Mutations in a helical minibinder against a VapC family toxin

The site on this target, a type II toxin-antitoxin system VapC family toxin from Synechococcales, poses a mixed chemical problem. Aromatic rings, prolines and aliphatic side chains lie among glutamates, glutamines and arginines, so a binder has to cover a nonpolar surface while accommodating polar and charged neighbors. All structures and binding outcomes described here are computed predictions, not measurements.

Target sequence: MTPRPQASGFLLDTHALQWWWCSPRLLSEPVREVLRDPAQRVVVSAASWFELAEAHRAGQLPGLEVALERFPQLLEADGLGYLPVWPNHLQRAGRAARPRDAHYQADPGSVDRVDALLVAQAELENLLLISLDAGLLRLGARLFW

Starting binder, 63 residues: SNLSPEERSKVFKVNFMRLNLAALEEFFEKEDEIEDPDDEEEYAELSDAVHDAYAQALEDFFN

Here is the predicted structure of the unmutated complex.
Amino acid sequence: MTPRPQASGFLLDTHALQWWWCSPRLLSEPVREVLRDPAQRVVVSAASWFELAEAHRAGQLPGLEVALERFPQLLEADGLGYLPVWPNHLQRAGRAARPRDAHYQADPGSVDRVDALLVAQAELENLLLISLDAGLLRLGARLFW
Amino acid sequence: SNLSPEERSKVFKVNFMRLNLAALEEFFEKEDEIEDPDDEEEYAELSDAVHDAYAQALEDFFN
């Protein structure tokens, strides 16, 4: 009997994290089941913390000020792990985002640098990416929803 | 203060999480300043500098 390779866990994208904290009914039932199961390894990237902090500085997140100030404590309270961003994650993400986009600009369906980083981290760390954004499939993401 | 081993480990973990966020913020800030986004050598140098900053910060924290 050949053992099945399987993911080492799950990586939440930034929207899924926001929904878990603020509007969990917007998550799919499979995602909520994973998040409620203490046996499942679920991590949140420093890239998501960065993205939330940037949105807050831009005045776009009036409901998450406390979560940003207490990000480590909230992750611990929810049983969520922290995934640091390492230099090899940055190198993989930068190469993927830049060669595929001849014009550096945001548009509908375009993958920004945080999304590219999350996909790179999921690939390098053997994680399933919890995300509703089917556009990330173009980067080779293994999505879970 | 005289923290227990468990309390010291938790403080280290939180400090490391904040350090990692700060290094990422600096990386993206410098990336935004790159005049030619297709300059692979400048991008690689920036990535190497982040590695060196992490290694130095971890060394300072433990020593």

Each mutant is made from the baseline, the best design up to that point, and is compared with it. Mutations always refer to the binder.

Mutant 1. K10M with L21V scores far below the baseline. In the binder's first helix, Lys10 forms a salt bridge with target Glu76, and Leu21 rests against target Trp49 and Phe50. Methionine removes the charge and valine shortens the reach toward the rings. The mutant has no reliable predicted placement, and the two effects cannot be separated.

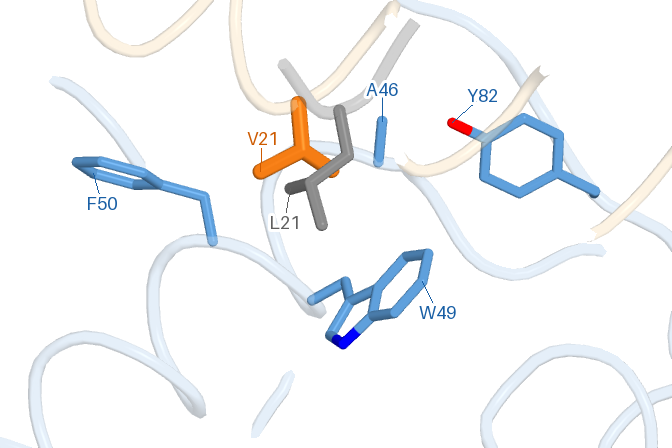
L21V near target Trp49 and Phe50, with the old side chain in gray, the new one in orange and target residues in blue. Each close-up shows one of several predicted models, with close polar atoms joined by dashes; the text follows the consensus of the predictions, so the two can differ.

Mutant 2. F27D comes out far behind in the prediction. Binder Phe27, in the first helix, lies against target Leu90; with aspartate there, the model finds no dependable binding mode. A small carboxylate is probably a poor replacement for a ring covering a nonpolar surface.

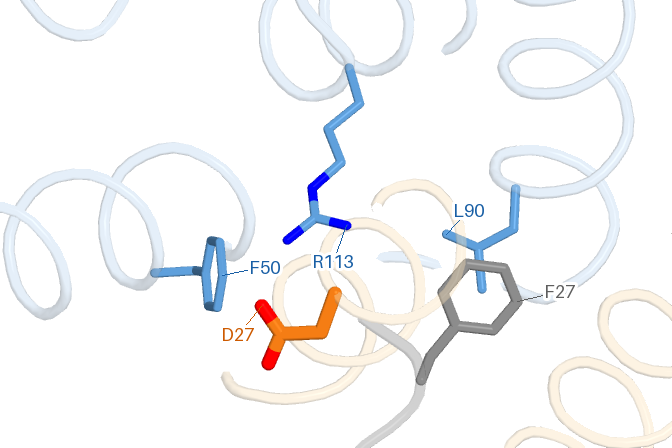
F27D overlaid on the baseline pose, with target Phe50, Leu90 and Arg113.

Mutant 3. H51Y scores above the baseline and is carried forward. Binder His51, in the second helix, contacts target Pro87. Tyrosine keeps that contact and also reaches target Trp86, so the gain may come from a larger ring covering more nonpolar surface.

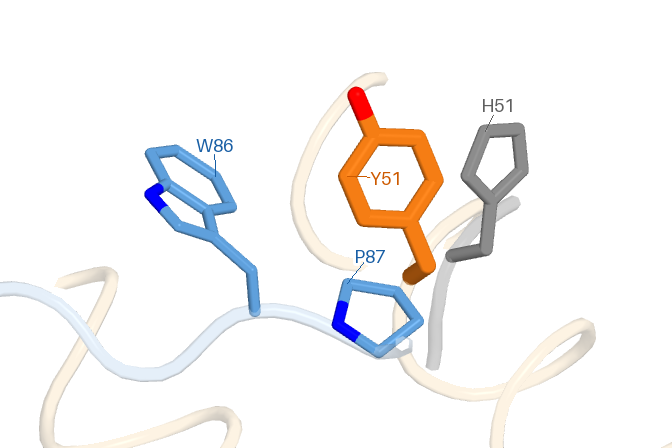
H51Y beside target Trp86 and Pro87.

Mutant 4. The pair M17L and L21Y falls far below the baseline. Binder Met17 fits against target Trp49, Pro72 and Tyr82, with a backbone hydrogen bond to Tyr82, while binder Leu21 meets Trp49 and Phe50. The mutant cannot be placed with confidence. Branching at 17 or extra bulk at 21 could disturb this fit, even though both positions remain largely hydrophobic.

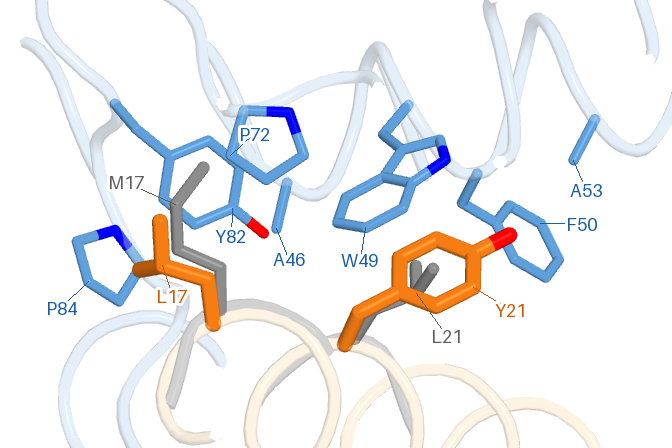
M17L and L21Y among target Trp49, Phe50, Pro72 and Tyr82.

Mutant 5. E35A with V50I comes out ahead in the prediction and becomes the baseline. Neither binder position, 35 in the loop or 50 in the second helix, touches the target consistently before or after. Binder Asn20 regains a hydrogen bond to target Tyr82 that was present in the starting design. An indirect effect on the binder's shape is possible, but the contacts at the mutated positions do not explain the gain.

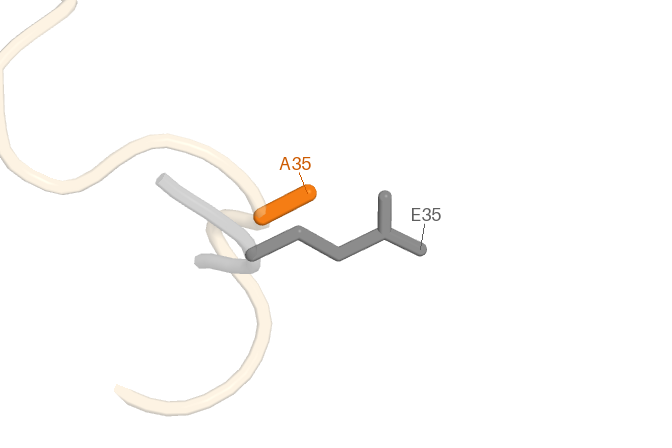
E35A, with no target residue close enough to be drawn.

Mutant 6. Combining N20V and A44H puts the design far below the baseline. Binder Asn20, in the first helix, hydrogen-bonds to target Tyr82 and the backbone of Val85 and lies against Pro84. Binder Ala44, in the second, touches target Gln91. Valine cannot make those side-chain hydrogen bonds and histidine needs more room than alanine; either could explain why no convincing complex emerges.

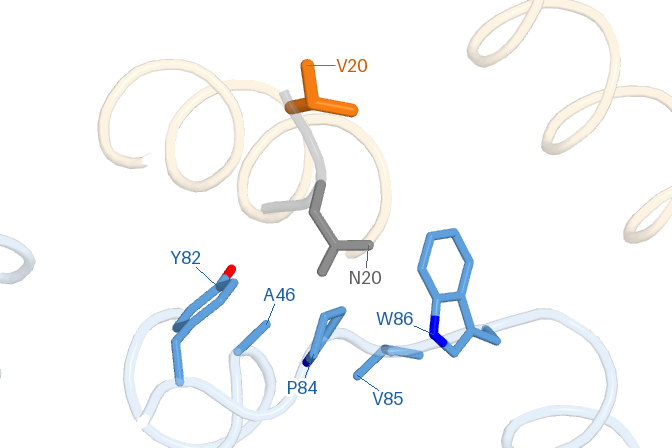
N20V overlaid on the baseline pose, with target Tyr82, Pro84 and Val85.

Mutant 7. M17E with L21E scores far below the baseline. The original binder side chains cover target Pro72, Tyr82, Trp49 and Phe50, and the mutant's position on the target is uncertain. Burying carboxylates on this patch would strip them of water without offering a compensating charge, a likely reason for the result.

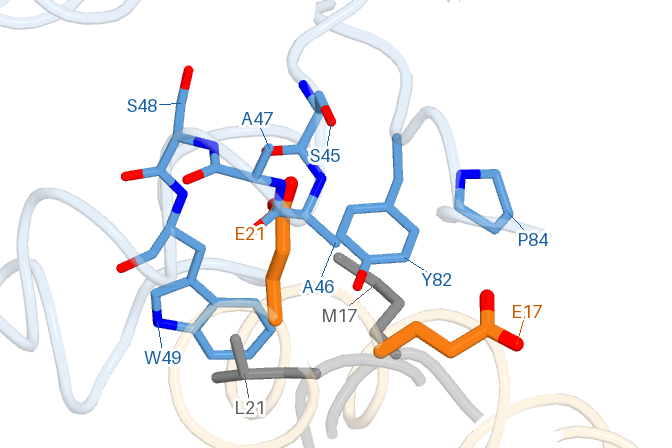
M17E and L21E overlaid on the baseline pose, near target Trp49, Tyr82 and Pro84.

Mutant 8. With D32I and S47A, the design comes out far behind in the prediction and has no settled placement. Binder Asp32, at the end of the first helix, has no persistent target contact in this baseline, while Ser47 in the second helix touches target Pro87. Both mutations remove polar groups, but these modest contacts do not account for so large a drop.

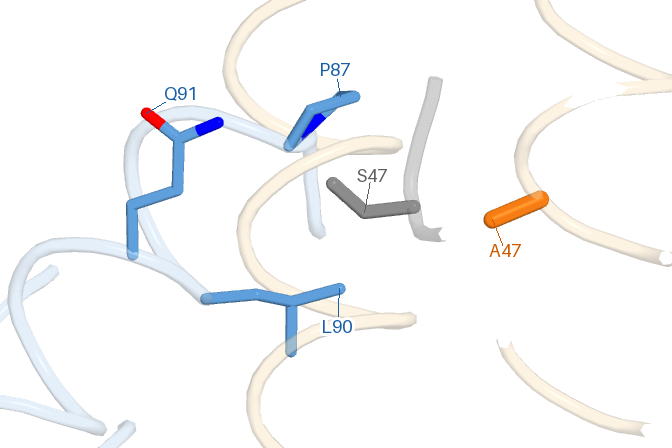
S47A overlaid on the baseline pose, with target Pro87, Leu90 and Gln91.

Mutant 9. K10R scores about level with the baseline, which is retained. Arginine preserves the positive charge but does not maintain the salt bridge that binder Lys10 makes with target Glu76. That bridge therefore seems to add little to predicted binding.

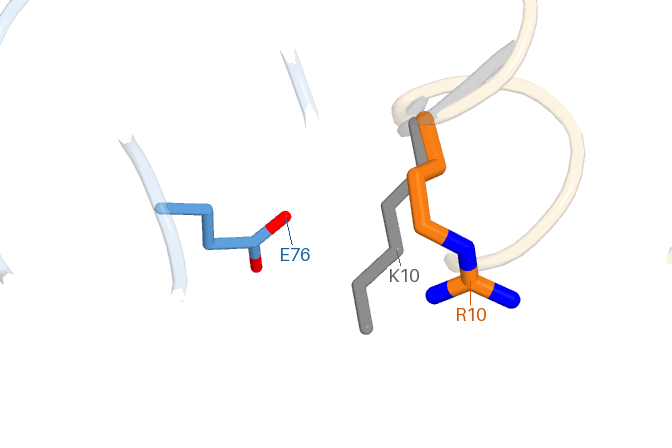
K10R near target Glu76.

Mutant 10. F27A lands far below the baseline. Alanine removes the binder ring that covers target Leu90, and the model no longer places the binder reliably. Since alanine adds no charge and favors helices, this result and F27D together suggest that losing the ring is itself costly.

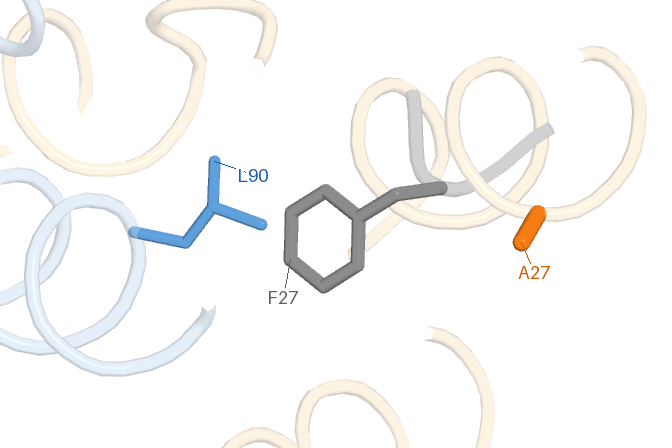
F27A overlaid on the baseline pose, beside target Leu90.

Mutant 11. F16Y with A44S comes out behind in the prediction. In the binder's first helix, Tyr16 keeps the phenylalanine's contacts with target Pro84 and Trp86, and in the second, Ser44 turns a simple contact with target Gln91 into a hydrogen bond. Meanwhile, binder Asn20 loses its bond to target Tyr82. That loss may outweigh the new bond, though neither mutation is tested alone.

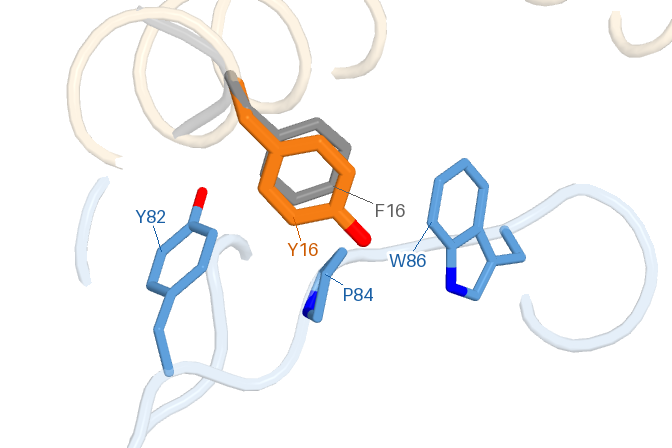
F16Y with target Tyr82, Pro84 and Trp86.

Mutant 12. M17I alone scores far below the baseline. Binder Ile17 retains the contacts with target Pro72 and Tyr82, including the backbone hydrogen bond, and also touches Trp49. A salt bridge even appears between binder Glu40 and target Arg95. The contacts thus do not explain the drop; one possibility is that a flexible, unbranched methionine fits this space with less strain.

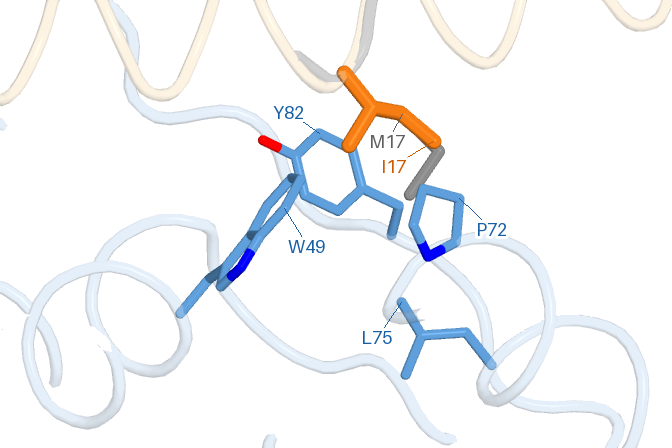
M17I among target Trp49, Pro72, Leu75 and Tyr82.

Mutant 13. L24H together with F27Y falls far behind in the prediction. Binder Leu24, in the first helix, nestles among target Ala47, Phe50, Val85 and Leu117, and binder Phe27 covers Leu90. Both replacements bring polar atoms to nonpolar surroundings, which may be why the mutant lacks a well-defined binding mode.

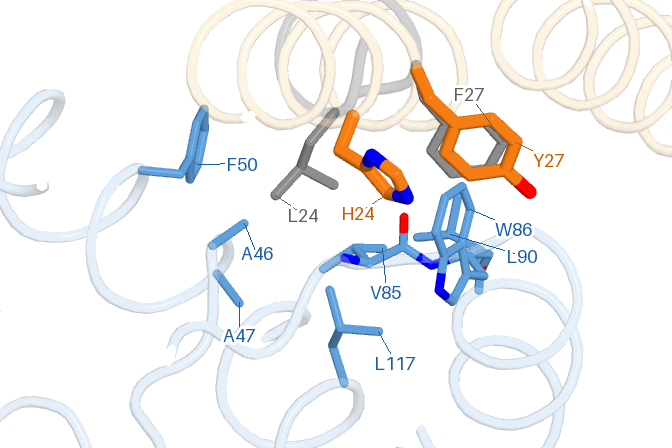
L24H and F27Y overlaid on the baseline pose, with target Ala47, Phe50, Val85, Leu90 and Leu117.

Mutant 14. The combination of F28R and P37L scores far below the baseline. Binder Phe28, in the first helix, lies against target Phe50 and Arg113 and makes a backbone hydrogen bond to the latter; the backbone of binder Pro37, in the loop, bonds to target Arg98. No trustworthy placement is found for the mutant. Arginine could be repelled by Arg113, and removing proline could loosen the loop.

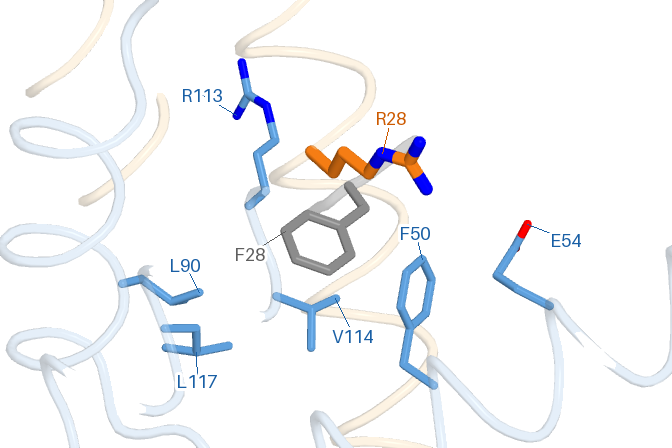
F28R near target Phe50, Arg113 and Leu117.

Mutant 15. E25K comes out roughly even in the prediction and is not carried forward. Binder Glu25, in the first helix, touches target Phe50, and lysine does the same. The contact probably uses the hydrocarbon portion that both side chains share, leaving the terminal charge less important.

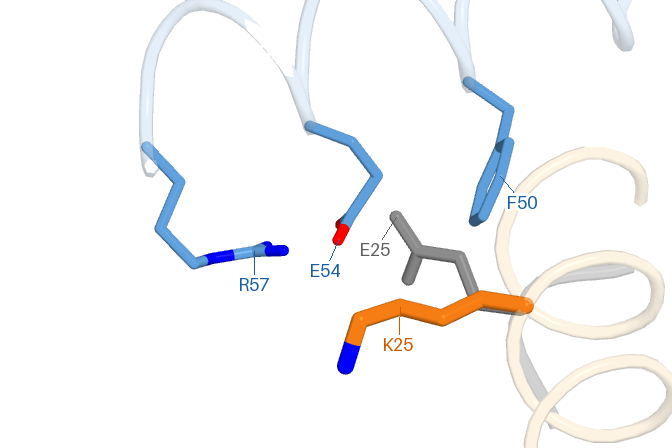
E25K with target Phe50, Glu54 and Arg57.

Mutant 16. F16V with R18I ends far below the baseline. Binder Val16 loses the ring's contacts with target Pro84 and Trp86. Also in the first helix, Ile18 gives up the arginine's hydrogen bond to the backbone of target Glu69 and only grazes Trp49. Binder Asn20 gains contact with target Val85 but loses its Tyr82 bond, and binder Leu24 leaves target Leu117. The shorter side chains appear unable to span the gap.

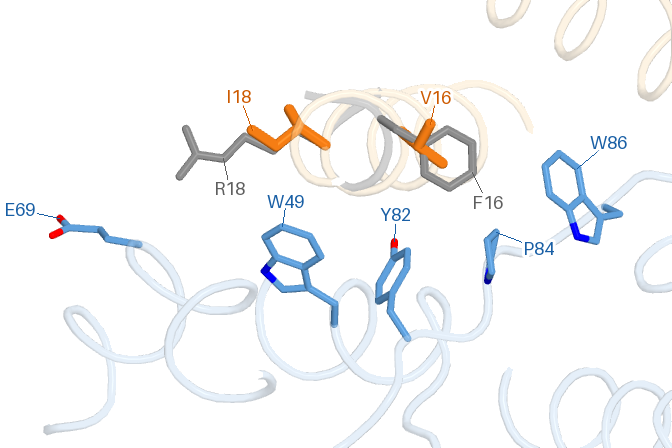
F16V and R18I with target Trp49, Glu69, Pro84 and Trp86.

Mutant 17. E25K, now paired with D32P, scores below the baseline. Binder Lys25 still touches target Phe50 but sits near the like charge of Arg57, while binder Pro32 just brushes target Arg113. The binder shifts: its Ile50 reaches target Pro87, its Leu24 leaves Ala47 and Leu117, and its Glu31 loses a salt bridge to Arg113. Because E25K alone is neutral, proline distorting the helix end is a plausible cause, perhaps aided by the repulsion.

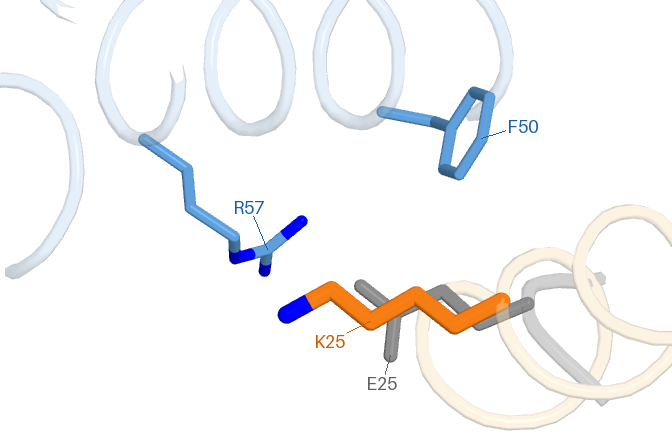
E25K beside target Phe50 and Arg57.

Mutant 18. V14E with Y51H comes out ahead in the prediction and becomes the baseline. Binder Glu14, in the first helix, keeps the valine's contact with target Pro72 and adds a hydrogen bond to Gln73. Binder Tyr51 had contacted target Val85, Trp86, Pro87 and Leu90; as the pose shifts, the restored histidine meets Leu90 and Gln91, and binder Tyr54 takes over its hydrogen bond to the Val85 backbone. Binder Met17 gains target Trp49 and binder Leu24 trades Leu117 for Leu90, while the backbone bonds from binder Met17 and Phe28 disappear. Neither mutation can take sole credit, and with mutant 3 in mind, the preference at 51 may depend on context.

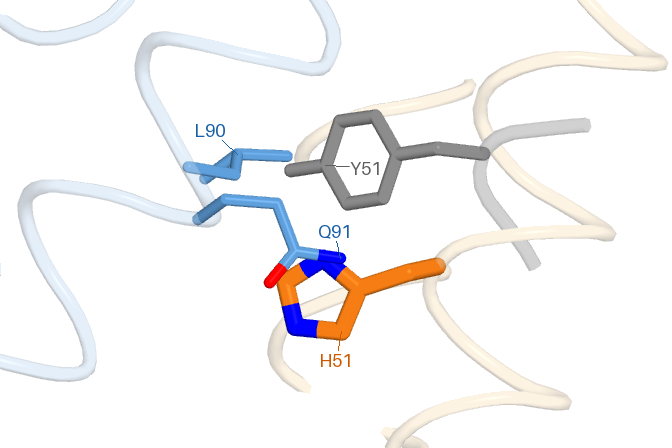
Y51H with target Leu90 and Gln91, the previous binder overlaid on the new pose.

Mutant 19. F16M with F27H scores far below the baseline. Binder Met16 does not sustain the contacts with target Pro84 and Trp86, although His27 still touches Leu90. The pose moves, with binder Leu24 and His51 leaving target Leu90 for Ala46 and Pro87, respectively. Binder Met17 recovers its backbone bond to target Tyr82, but Asn20 loses its own bond to that residue. Losing the ring at 16 and adding polarity at 27 may both contribute.

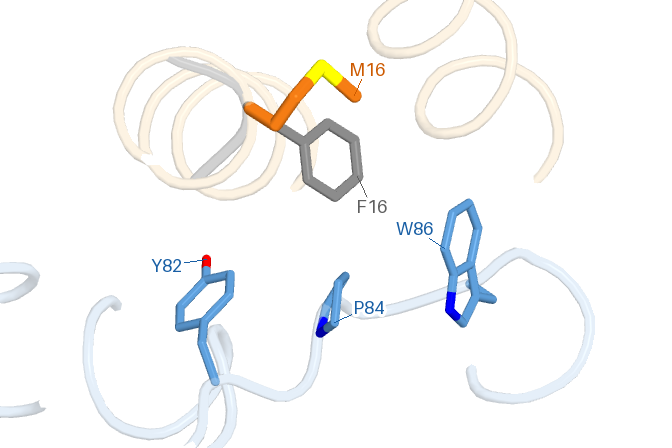
F16M near target Tyr82, Pro84 and Trp86.

The best design overall is mutant 18, which scores far above the starting binder and has a confidently predicted interface. It carries V14E, E35A and V50I, with position 51 back at histidine.

Final binder: SNLSPEERSKVFKENFMRLNLAALEEFFEKEDEIADPDDEEEYAELSDAIHDAYAQALEDFFN

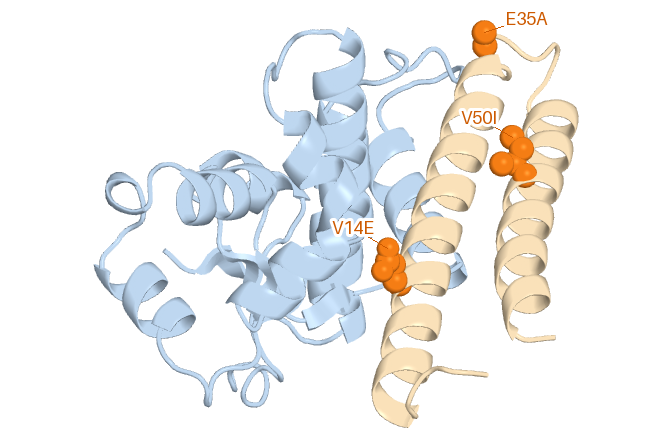
The final complex, with the target in pale blue, the binder in pale orange and side chains that differ from the start as orange spheres.

Against this target, the predictions favor a first helix with a closely fitted nonpolar face. The clearest evidence, from single mutations, supports binder Phe27 over target Leu90 and binder Met17 among target Trp49, Pro72 and Tyr82. Paired mutations also support Phe16 against target Pro84 and Trp86, Leu21 against Trp49 and Phe50, Leu24 among Phe50, Val85 and Leu90, and Phe28 against Phe50 and Arg113. In the binder's second helix, Tyr54, Ala55 and Leu58 extend coverage along target Val85 to Pro87, though they are not varied here.

Polar side chains are favored where they meet a partner: binder Asn20 at target Tyr82 and the Val85 backbone, Glu14 at Gln73, and Arg18 at the Glu69 backbone. Binder positions 10 and 25 each tolerate the single replacement tried, and the choice of ring at 51 appears to depend on the pose. The predictions argue against shrinking the phenylalanines, adding charge or polarity to the nonpolar face, swapping Met17 for a branched residue, and placing proline at the end of the first helix.